# Designing a minibinder against MraZ

The target is the transcriptional regulator MraZ.

Target sequence: MTDRVEYQGDGFGLVDDKGRVAIPASLRSALAANAPRADGKDGGNVVIAVHQKNKCLIAYDPAYRAVLKRQADAREANYTADDGEFDYNIKRRVSHGEEVPFDGSGRCILPGFPRDFANIDKHAFFWGVFDYFEIWDPKTLIDTEGLPDVMKAAARYHLKQKGIAL

Starting minibinder: HIPTKEELDEEEFKEIKKEIGEKIQEEIDELFLILEKVNGEYEALGNTSPALAEIIYILKMMIDFGYDLGFKIDAL

Computed backbone of the complex, before any changes:
Amino acid sequence: MTDRVEYQGDGFGLVDDKGRVAIPASLRSALAANAPRADGKDGGNVVIAVHQKNKCLIAYDPAYRAVLKRQADAREANYTADDGEFDYNIKRRVSHGEEVPFDGSGRCILPGFPRDFANIDKHAFFWGVFDYFEIWDPKTLIDTEGLPDVMKAAARYHLKQKGIAL
Amino acid sequence: HIPTKEELDEEEFKEIKKEIGEKIQEEIDELFLILEKVNGEYEALGNTSPALAEIIYILKMMIDFGYDLGFKIDAL
């Protein structure tokens, strides 16, 4: 059991042409709690990575990197190659995240490659998944098969509240 | 222990910065919604209106200024 604060809730942000967006309050509070700044100021750092399966981003506090490394170490230790080849991609899948700063109001810059990968242009939908959170383009999320209906409903709700037509 | 006057002033300043930062983000968001409407009209006219293109440019510059201001106030 860890003393980590869970990433919970959903949120919505408008993204400018330079990739700037404000992280929702509950998620930025969890980031700051899990990895406080050494100087005691508000804000913090968030690691932005691409998701392994979906066209979305995965985001987490820098302290979570140790958990991901331990999980990858365990997968490597238990890896069995039927053809005799070790899977060198086990760590590559989780090691690529870029650490970016966010301020006390949650303002940060989403890096260019992750934004392009996830089709994030003008809108960002945030979804907490306990140990991390996801960042989606709402249209991409709605068009993605196999997601819980509640995620899509939450994204549609935020769009409606803002008066945004996809 | 009772906090010092200096500690109380720091907490008050942090609260002021947080309130201002949130207000700036609200204004940025309002500018984005206006920009979305103007973009929609521009696209409906086939991206050919010079007047709408100039308004879009100005709105983008205002949003850029809003983010710059937000970052600067937070850094105080």

Every structure and binding outcome here is a computer prediction, not a measurement.

## Round 1: Asp64→Lys

What happens when Asp64→Lys reverses a charge on the binder's second helix?

Prediction: A large predicted loss against the starting design, which remains the incumbent, or best design so far. Asp64 forms salt bridges with target Lys18 and Arg20, whereas the lysine variant cannot be placed reliably on MraZ. A positive side chain facing these basic residues probably turns attraction into repulsion.

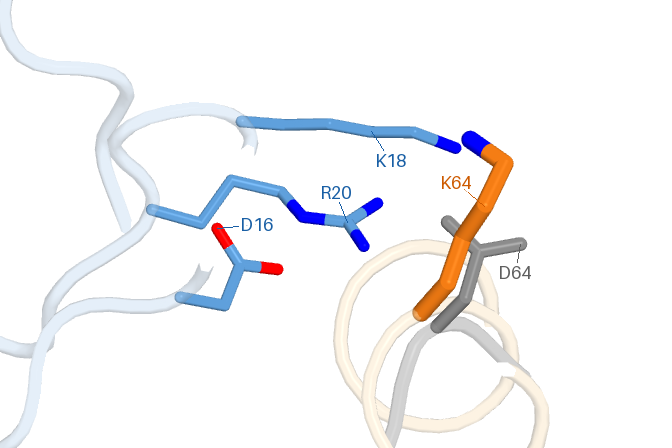
Asp64→Lys is laid onto the earlier design's pose, with the old side chain gray, the new one orange and target Asp16, Lys18 and Arg20 blue. These views use one predicted model apiece and draw its polar contacts as dashes; the text follows the consensus of the predictions, so the two can differ.

## Round 2: Gly40→Lys

Does Gly40→Lys, on the binder's first helix, make a difference?

Prediction: Predicted affinity is about the same, and the edit is not kept. Gly40 has no lasting contact with the target, and lysine only grazes target Ala165. The position seems too peripheral for the added charge to matter.

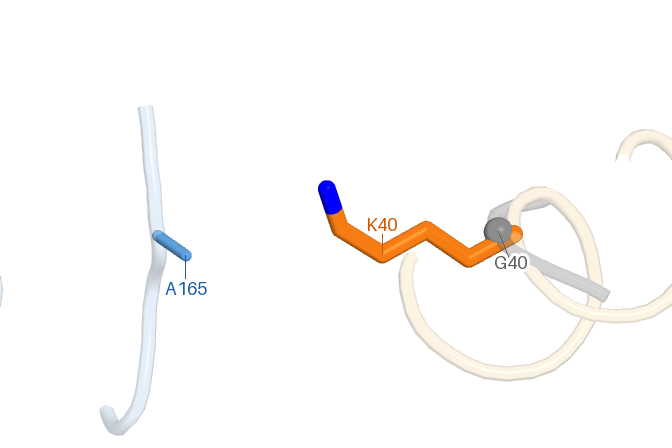
Gly40→Lys is shown with target Ala165.

## Round 3: Asn39→Glu

How does the binder fare with Asn39→Glu, one residue earlier?

Prediction: Predicted affinity rises, and this variant becomes the incumbent. Asn39 only brushes target Lys122, while glutamate forms a salt bridge with it. The extra reach and negative charge likely make it a better partner for the lysine's amino group.

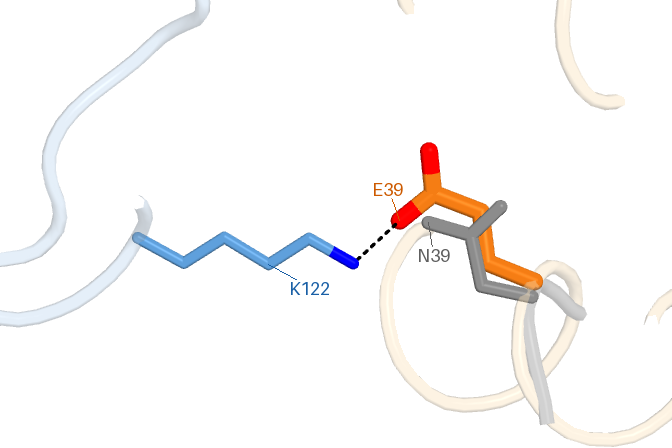
Asn39→Glu is shown with target Lys122.

## Round 4: Gln25→Gly and Gly70→Leu

What follows from pairing Gln25→Gly on the first helix with Gly70→Leu on the second?

Prediction: The pair is expected to hurt greatly and is dropped. In the incumbent, Gln25 rests against target Ala22 and Arg107 and hydrogen-bonds to that arginine, as does the backbone of binder Gly70. The variant has no dependable bound structure. Lost glutamine contacts or crowding by leucine could be responsible, but this round cannot separate them.

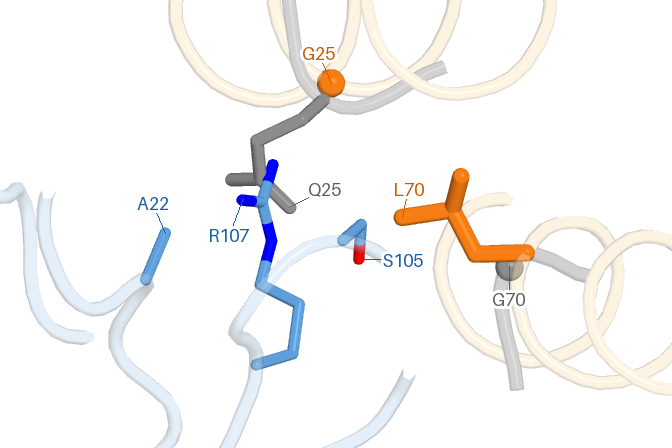
Gln25→Gly and Gly70→Leu appear with target Ala22, Ser105 and Arg107.

## Round 5: Asp74→Ala

What does Asp74→Ala do near the end of the second helix?

Prediction: Predicted affinity falls sharply, so Asp74 stays. This aspartate lies against target Asp103, despite their shared negative charge, and hydrogen-bonds to the backbone of target Gly104. With alanine, no convincing complex emerges. The hydrogen bond may be worth more than the repulsion costs, so neighboring like charges need not be a flaw.

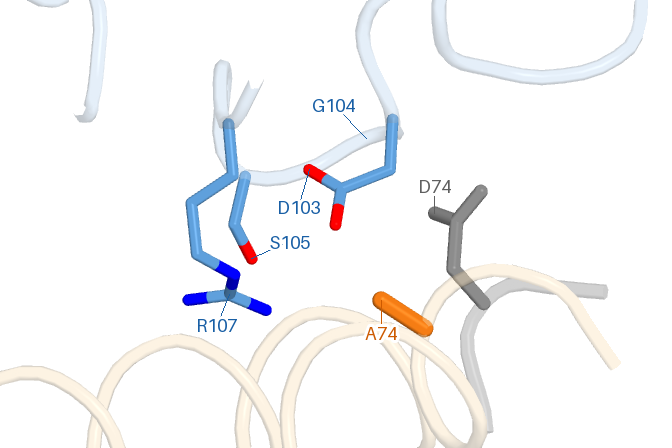
Asp74→Ala is shown with target Asp103, Gly104, Ser105 and Arg107.

## Round 6: Glu36→Trp

How does Glu36→Trp, placing a large ring on the first helix, compare with the incumbent?

Prediction: The edit is predicted to impair binding and is set aside. Glu36 hydrogen-bonds to target His123 and lies against it and target Ile164. Tryptophan touches both, plus target Leu14 and Lys122, but lacks the hydrogen bond. Elsewhere, binder Tyr67 gains contact with target Asp16, while binder Leu33 loses contact with target Leu14. The broader surface apparently does not repay those losses.

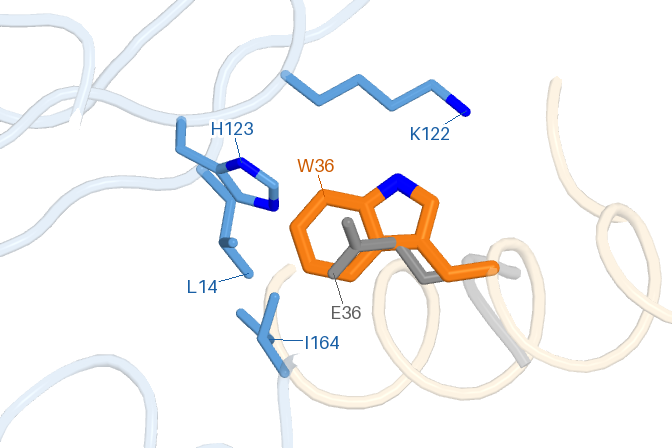
Glu36→Trp appears with target Leu14, Lys122, His123 and Ile164.

## Round 7: Gln25→Asp and Asp64→Gln

What if Gln25→Asp adds an acid to the first helix while Asp64→Gln removes one from the second?

Prediction: Predicted affinity is far lower, and neither edit is kept. The variant's placement on the target is uncertain. Neutral glutamine cannot reproduce Asp64's salt bridges to target Lys18 and Arg20, and aspartate may be too short to match Gln25's contacts with target Ala22 and Arg107. Either edit, or both, could account for the result.

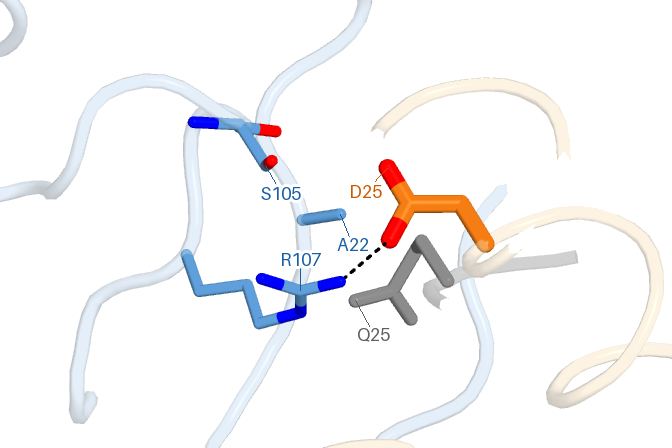
Gln25→Asp is shown with target Ala22, Ser105 and Arg107.

## Round 8: Asp29→Phe and Ile63→Thr

What comes of combining Asp29→Phe on the first helix with Ile63→Thr on the second?

Prediction: Together they bring a large predicted loss, and the incumbent stands. Binder Asp29 sits against target Leu14, while binder Ile63 only skims target Asp16. Phenylalanine might seem a natural neighbor for leucine, yet the variant finds no reliable binding arrangement. The ring may fit poorly, though the threonine could also contribute.

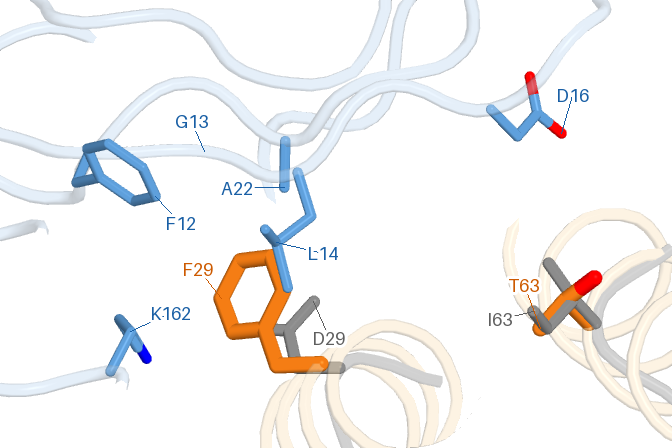
Asp29→Phe and Ile63→Thr are laid onto the earlier design's pose, with target Phe12, Gly13, Leu14, Asp16, Ala22 and Lys162.

## Round 9: Phe71→Asn

Does it matter when Phe71→Asn trades a ring for an amide on the second helix?

Prediction: Predicted affinity falls, so Phe71 is retained. Its ring lies against target Asp103 and Arg107, and asparagine replaces that packing with a hydrogen bond to Asp103. Binder Lys60 gains a salt bridge with target Asp17, but binder Asp74 nears the like-charged target Asp42, and binder Glu36 stops packing against target His123. A flat ring probably suits the arginine better than a small polar group does.

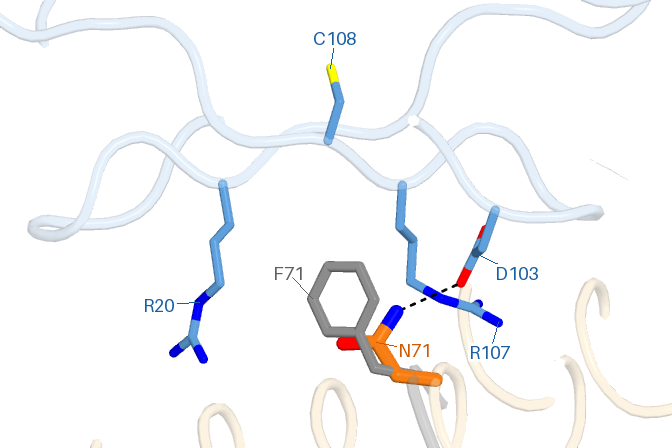
Phe71→Asn appears with target Arg20, Asp103, Arg107 and Cys108.

## Round 10: Asp29→Met

What is the effect of Asp29→Met alone on the first helix?

Prediction: It is predicted to impair binding severely and is not adopted. The incumbent holds Asp29 against target Leu14, but the methionine variant has no trustworthy position on the target. Together with round 8, this suggests that larger hydrophobic side chains are unwelcome here. The aspartate's contact alone does not explain why.

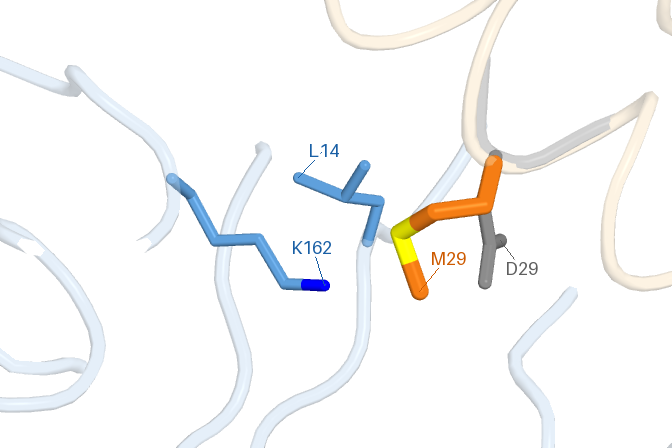
Asp29→Met is shown with target Leu14 and Lys162.

## Round 11: Glu22→Asp and Met61→Lys

How do Glu22→Asp on the first helix and Met61→Lys on the second perform together?

Prediction: The pair is expected to help, and both edits enter the incumbent. Asp22 keeps the glutamate's salt bridge to target Arg28 and adds side-chain and backbone hydrogen bonds to target Ser105. Binder Phe32 also gains contact with target Lys122, although binder Lys18 comes near the similarly positive target Arg28. Neither methionine nor lysine at binder position 61 engages the target steadily. The shorter acid's hydrogen bonds are a plausible explanation, but neither edit is tested alone.

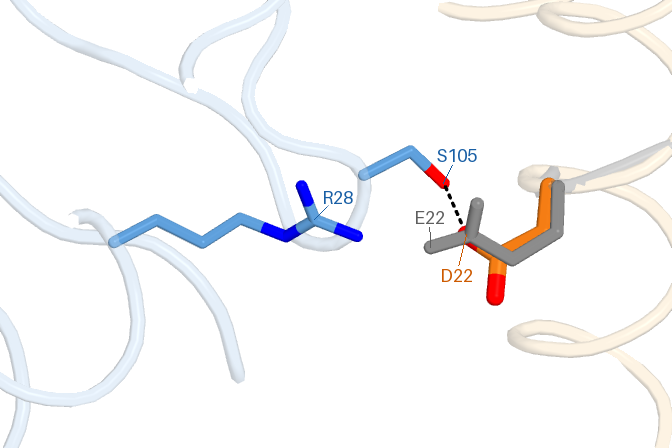
Glu22→Asp is shown with target Arg28 and Ser105.

## Round 12: Tyr67→His

What happens when Tyr67→His exchanges one ring for another on the second helix?

Prediction: Predicted affinity falls steeply, leaving the incumbent unchanged. Tyr67 lies against target Arg20 and Arg107 and hydrogen-bonds to the Arg20 backbone. With histidine, the complex cannot be modelled with confidence. The smaller ring probably lacks the reach to make that bond while covering both arginines.

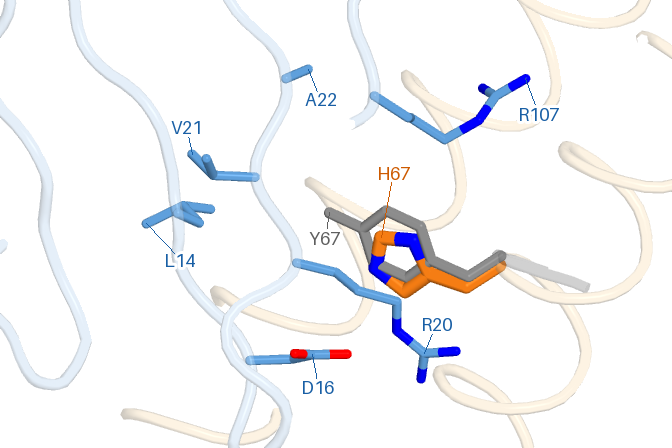
Tyr67→His appears with target Leu14, Asp16, Arg20, Val21, Ala22 and Arg107.

## Round 13: Gly21→Trp

How does the design respond to Gly21→Trp on the first helix?

Prediction: The result is a large predicted loss, and Gly21 stays. Its backbone hydrogen-bonds to target Arg107, while the tryptophan variant has no well-defined bound position. Having no side chain likely lets the helix approach the arginine closely, and a bulky indole ring would obstruct that approach.

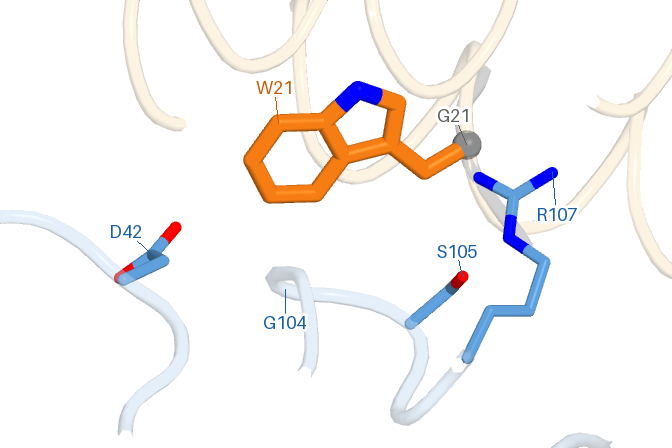
Gly21→Trp is shown with target Asp42, Gly104, Ser105 and Arg107.

## Round 14: Phe32→Leu

What does Phe32→Leu, a smaller hydrophobic side chain on the first helix, change?

Prediction: The edit is predicted to improve binding and joins the incumbent. Phe32 touches target Leu14, Val15, Asp16 and Lys122, of which leucine keeps only Leu14 and Asp16. Meanwhile, binder Lys60 gains a salt bridge with target Asp17. Removing the ring may let the binder settle more comfortably on this strand and the adjoining loop.

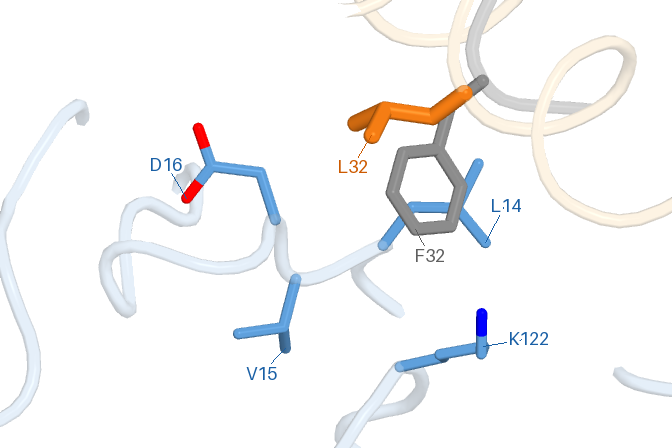
Phe32→Leu appears with target Leu14, Val15, Asp16 and Lys122.

## Round 15: Gly70→Tyr

What results from Gly70→Tyr alone on the second helix?

Prediction: Predicted affinity is much lower, so Gly70 remains. Tyrosine rests against target Ser105 and Arg107, replacing glycine's backbone hydrogen bond to Arg107. Binder Asp22 also loses its hydrogen bonds to target Ser105, and binder Tyr67 loses its bond to the backbone of target Arg20. The added bulk seems to wedge these polar partners apart, which may also apply to leucine in round 4.

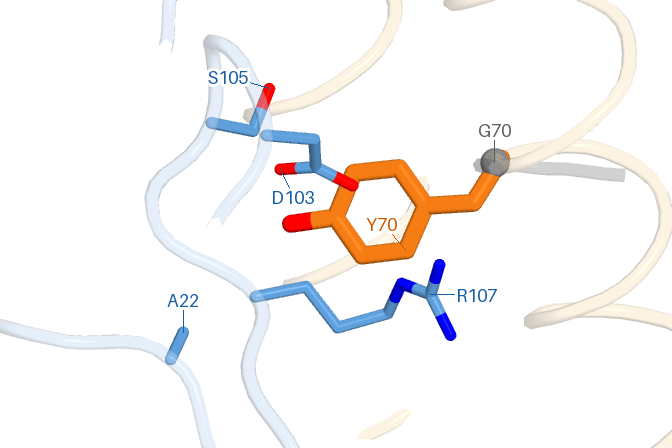
Gly70→Tyr is shown with target Ala22, Asp103, Ser105 and Arg107.

## Round 16: Leu32→Gly

What if Leu32→Gly removes this first-helix side chain altogether?

Prediction: Predicted affinity holds roughly steady, and the incumbent keeps Leu32. Leucine lies against target Leu14 and Asp16, whereas glycine scarcely reaches Leu14, and binder Asp29 loses its contact there too. This packing appears dispensable, so the predicted gain in round 14 probably owes more to removing phenylalanine than to adding leucine.

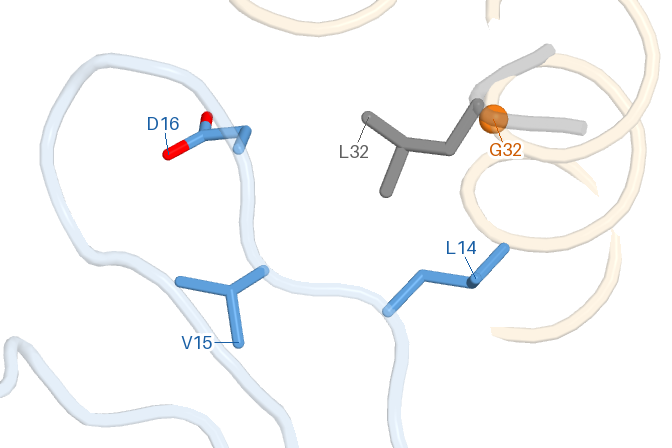
Leu32→Gly appears with target Leu14, Val15 and Asp16.

## The resulting design

The best design overall is the incumbent from round 14, carrying Glu22→Asp, Phe32→Leu, Asn39→Glu and Met61→Lys. Its predicted affinity is far higher than the starting design's, and its interface is modelled with confidence.

Final sequence: HIPTKEELDEEEFKEIKKEIGDKIQEEIDELLLILEKVEGEYEALGNTSPALAEIIYILKKMIDFGYDLGFKIDAL

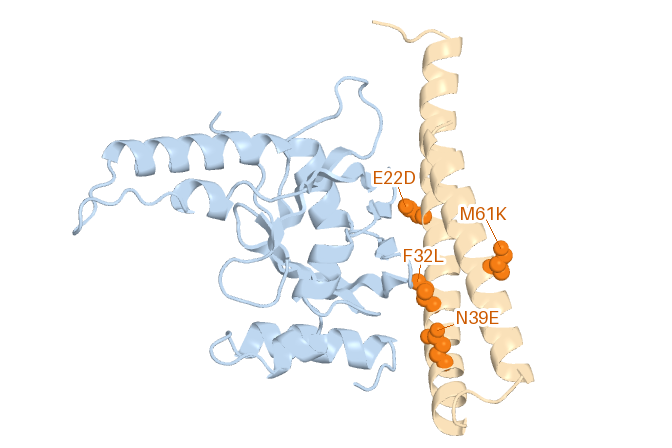
The whole final complex shows the target in pale blue and the binder in pale orange, with side chains that differ from the start as orange spheres.

## What MraZ wants from a binder

The predictions favor a close fit around target Arg107 and Arg20. That means glycine at binder positions 21 and 70, whose backbones bond to Arg107, and the aromatic rings of binder Tyr67 and Phe71. Binder Gln25 also looks worth keeping, although it is only edited alongside other positions.

Around this center, they favor acids facing basic residues: binder Asp64 with target Lys18 and Arg20, binder Glu39 with target Lys122, and binder Asp22 with target Arg28, though Asp22 shares its predicted gain with binder Lys61. They also favor retaining binder Asp29 and the hydrogen-bonding Glu36 and Asp74. At binder position 32, leucine and glycine do about equally well, as do glycine and lysine at 40.

In the binder, the predictions argue against bulk at 21 and 70, large hydrophobic groups at 29 and 36, phenylalanine at 32, a positive charge at 64, and smaller replacements at 67, 71 and 74. Well-placed charges and hydrogen bonds appear to matter more here than simply touching more of the target.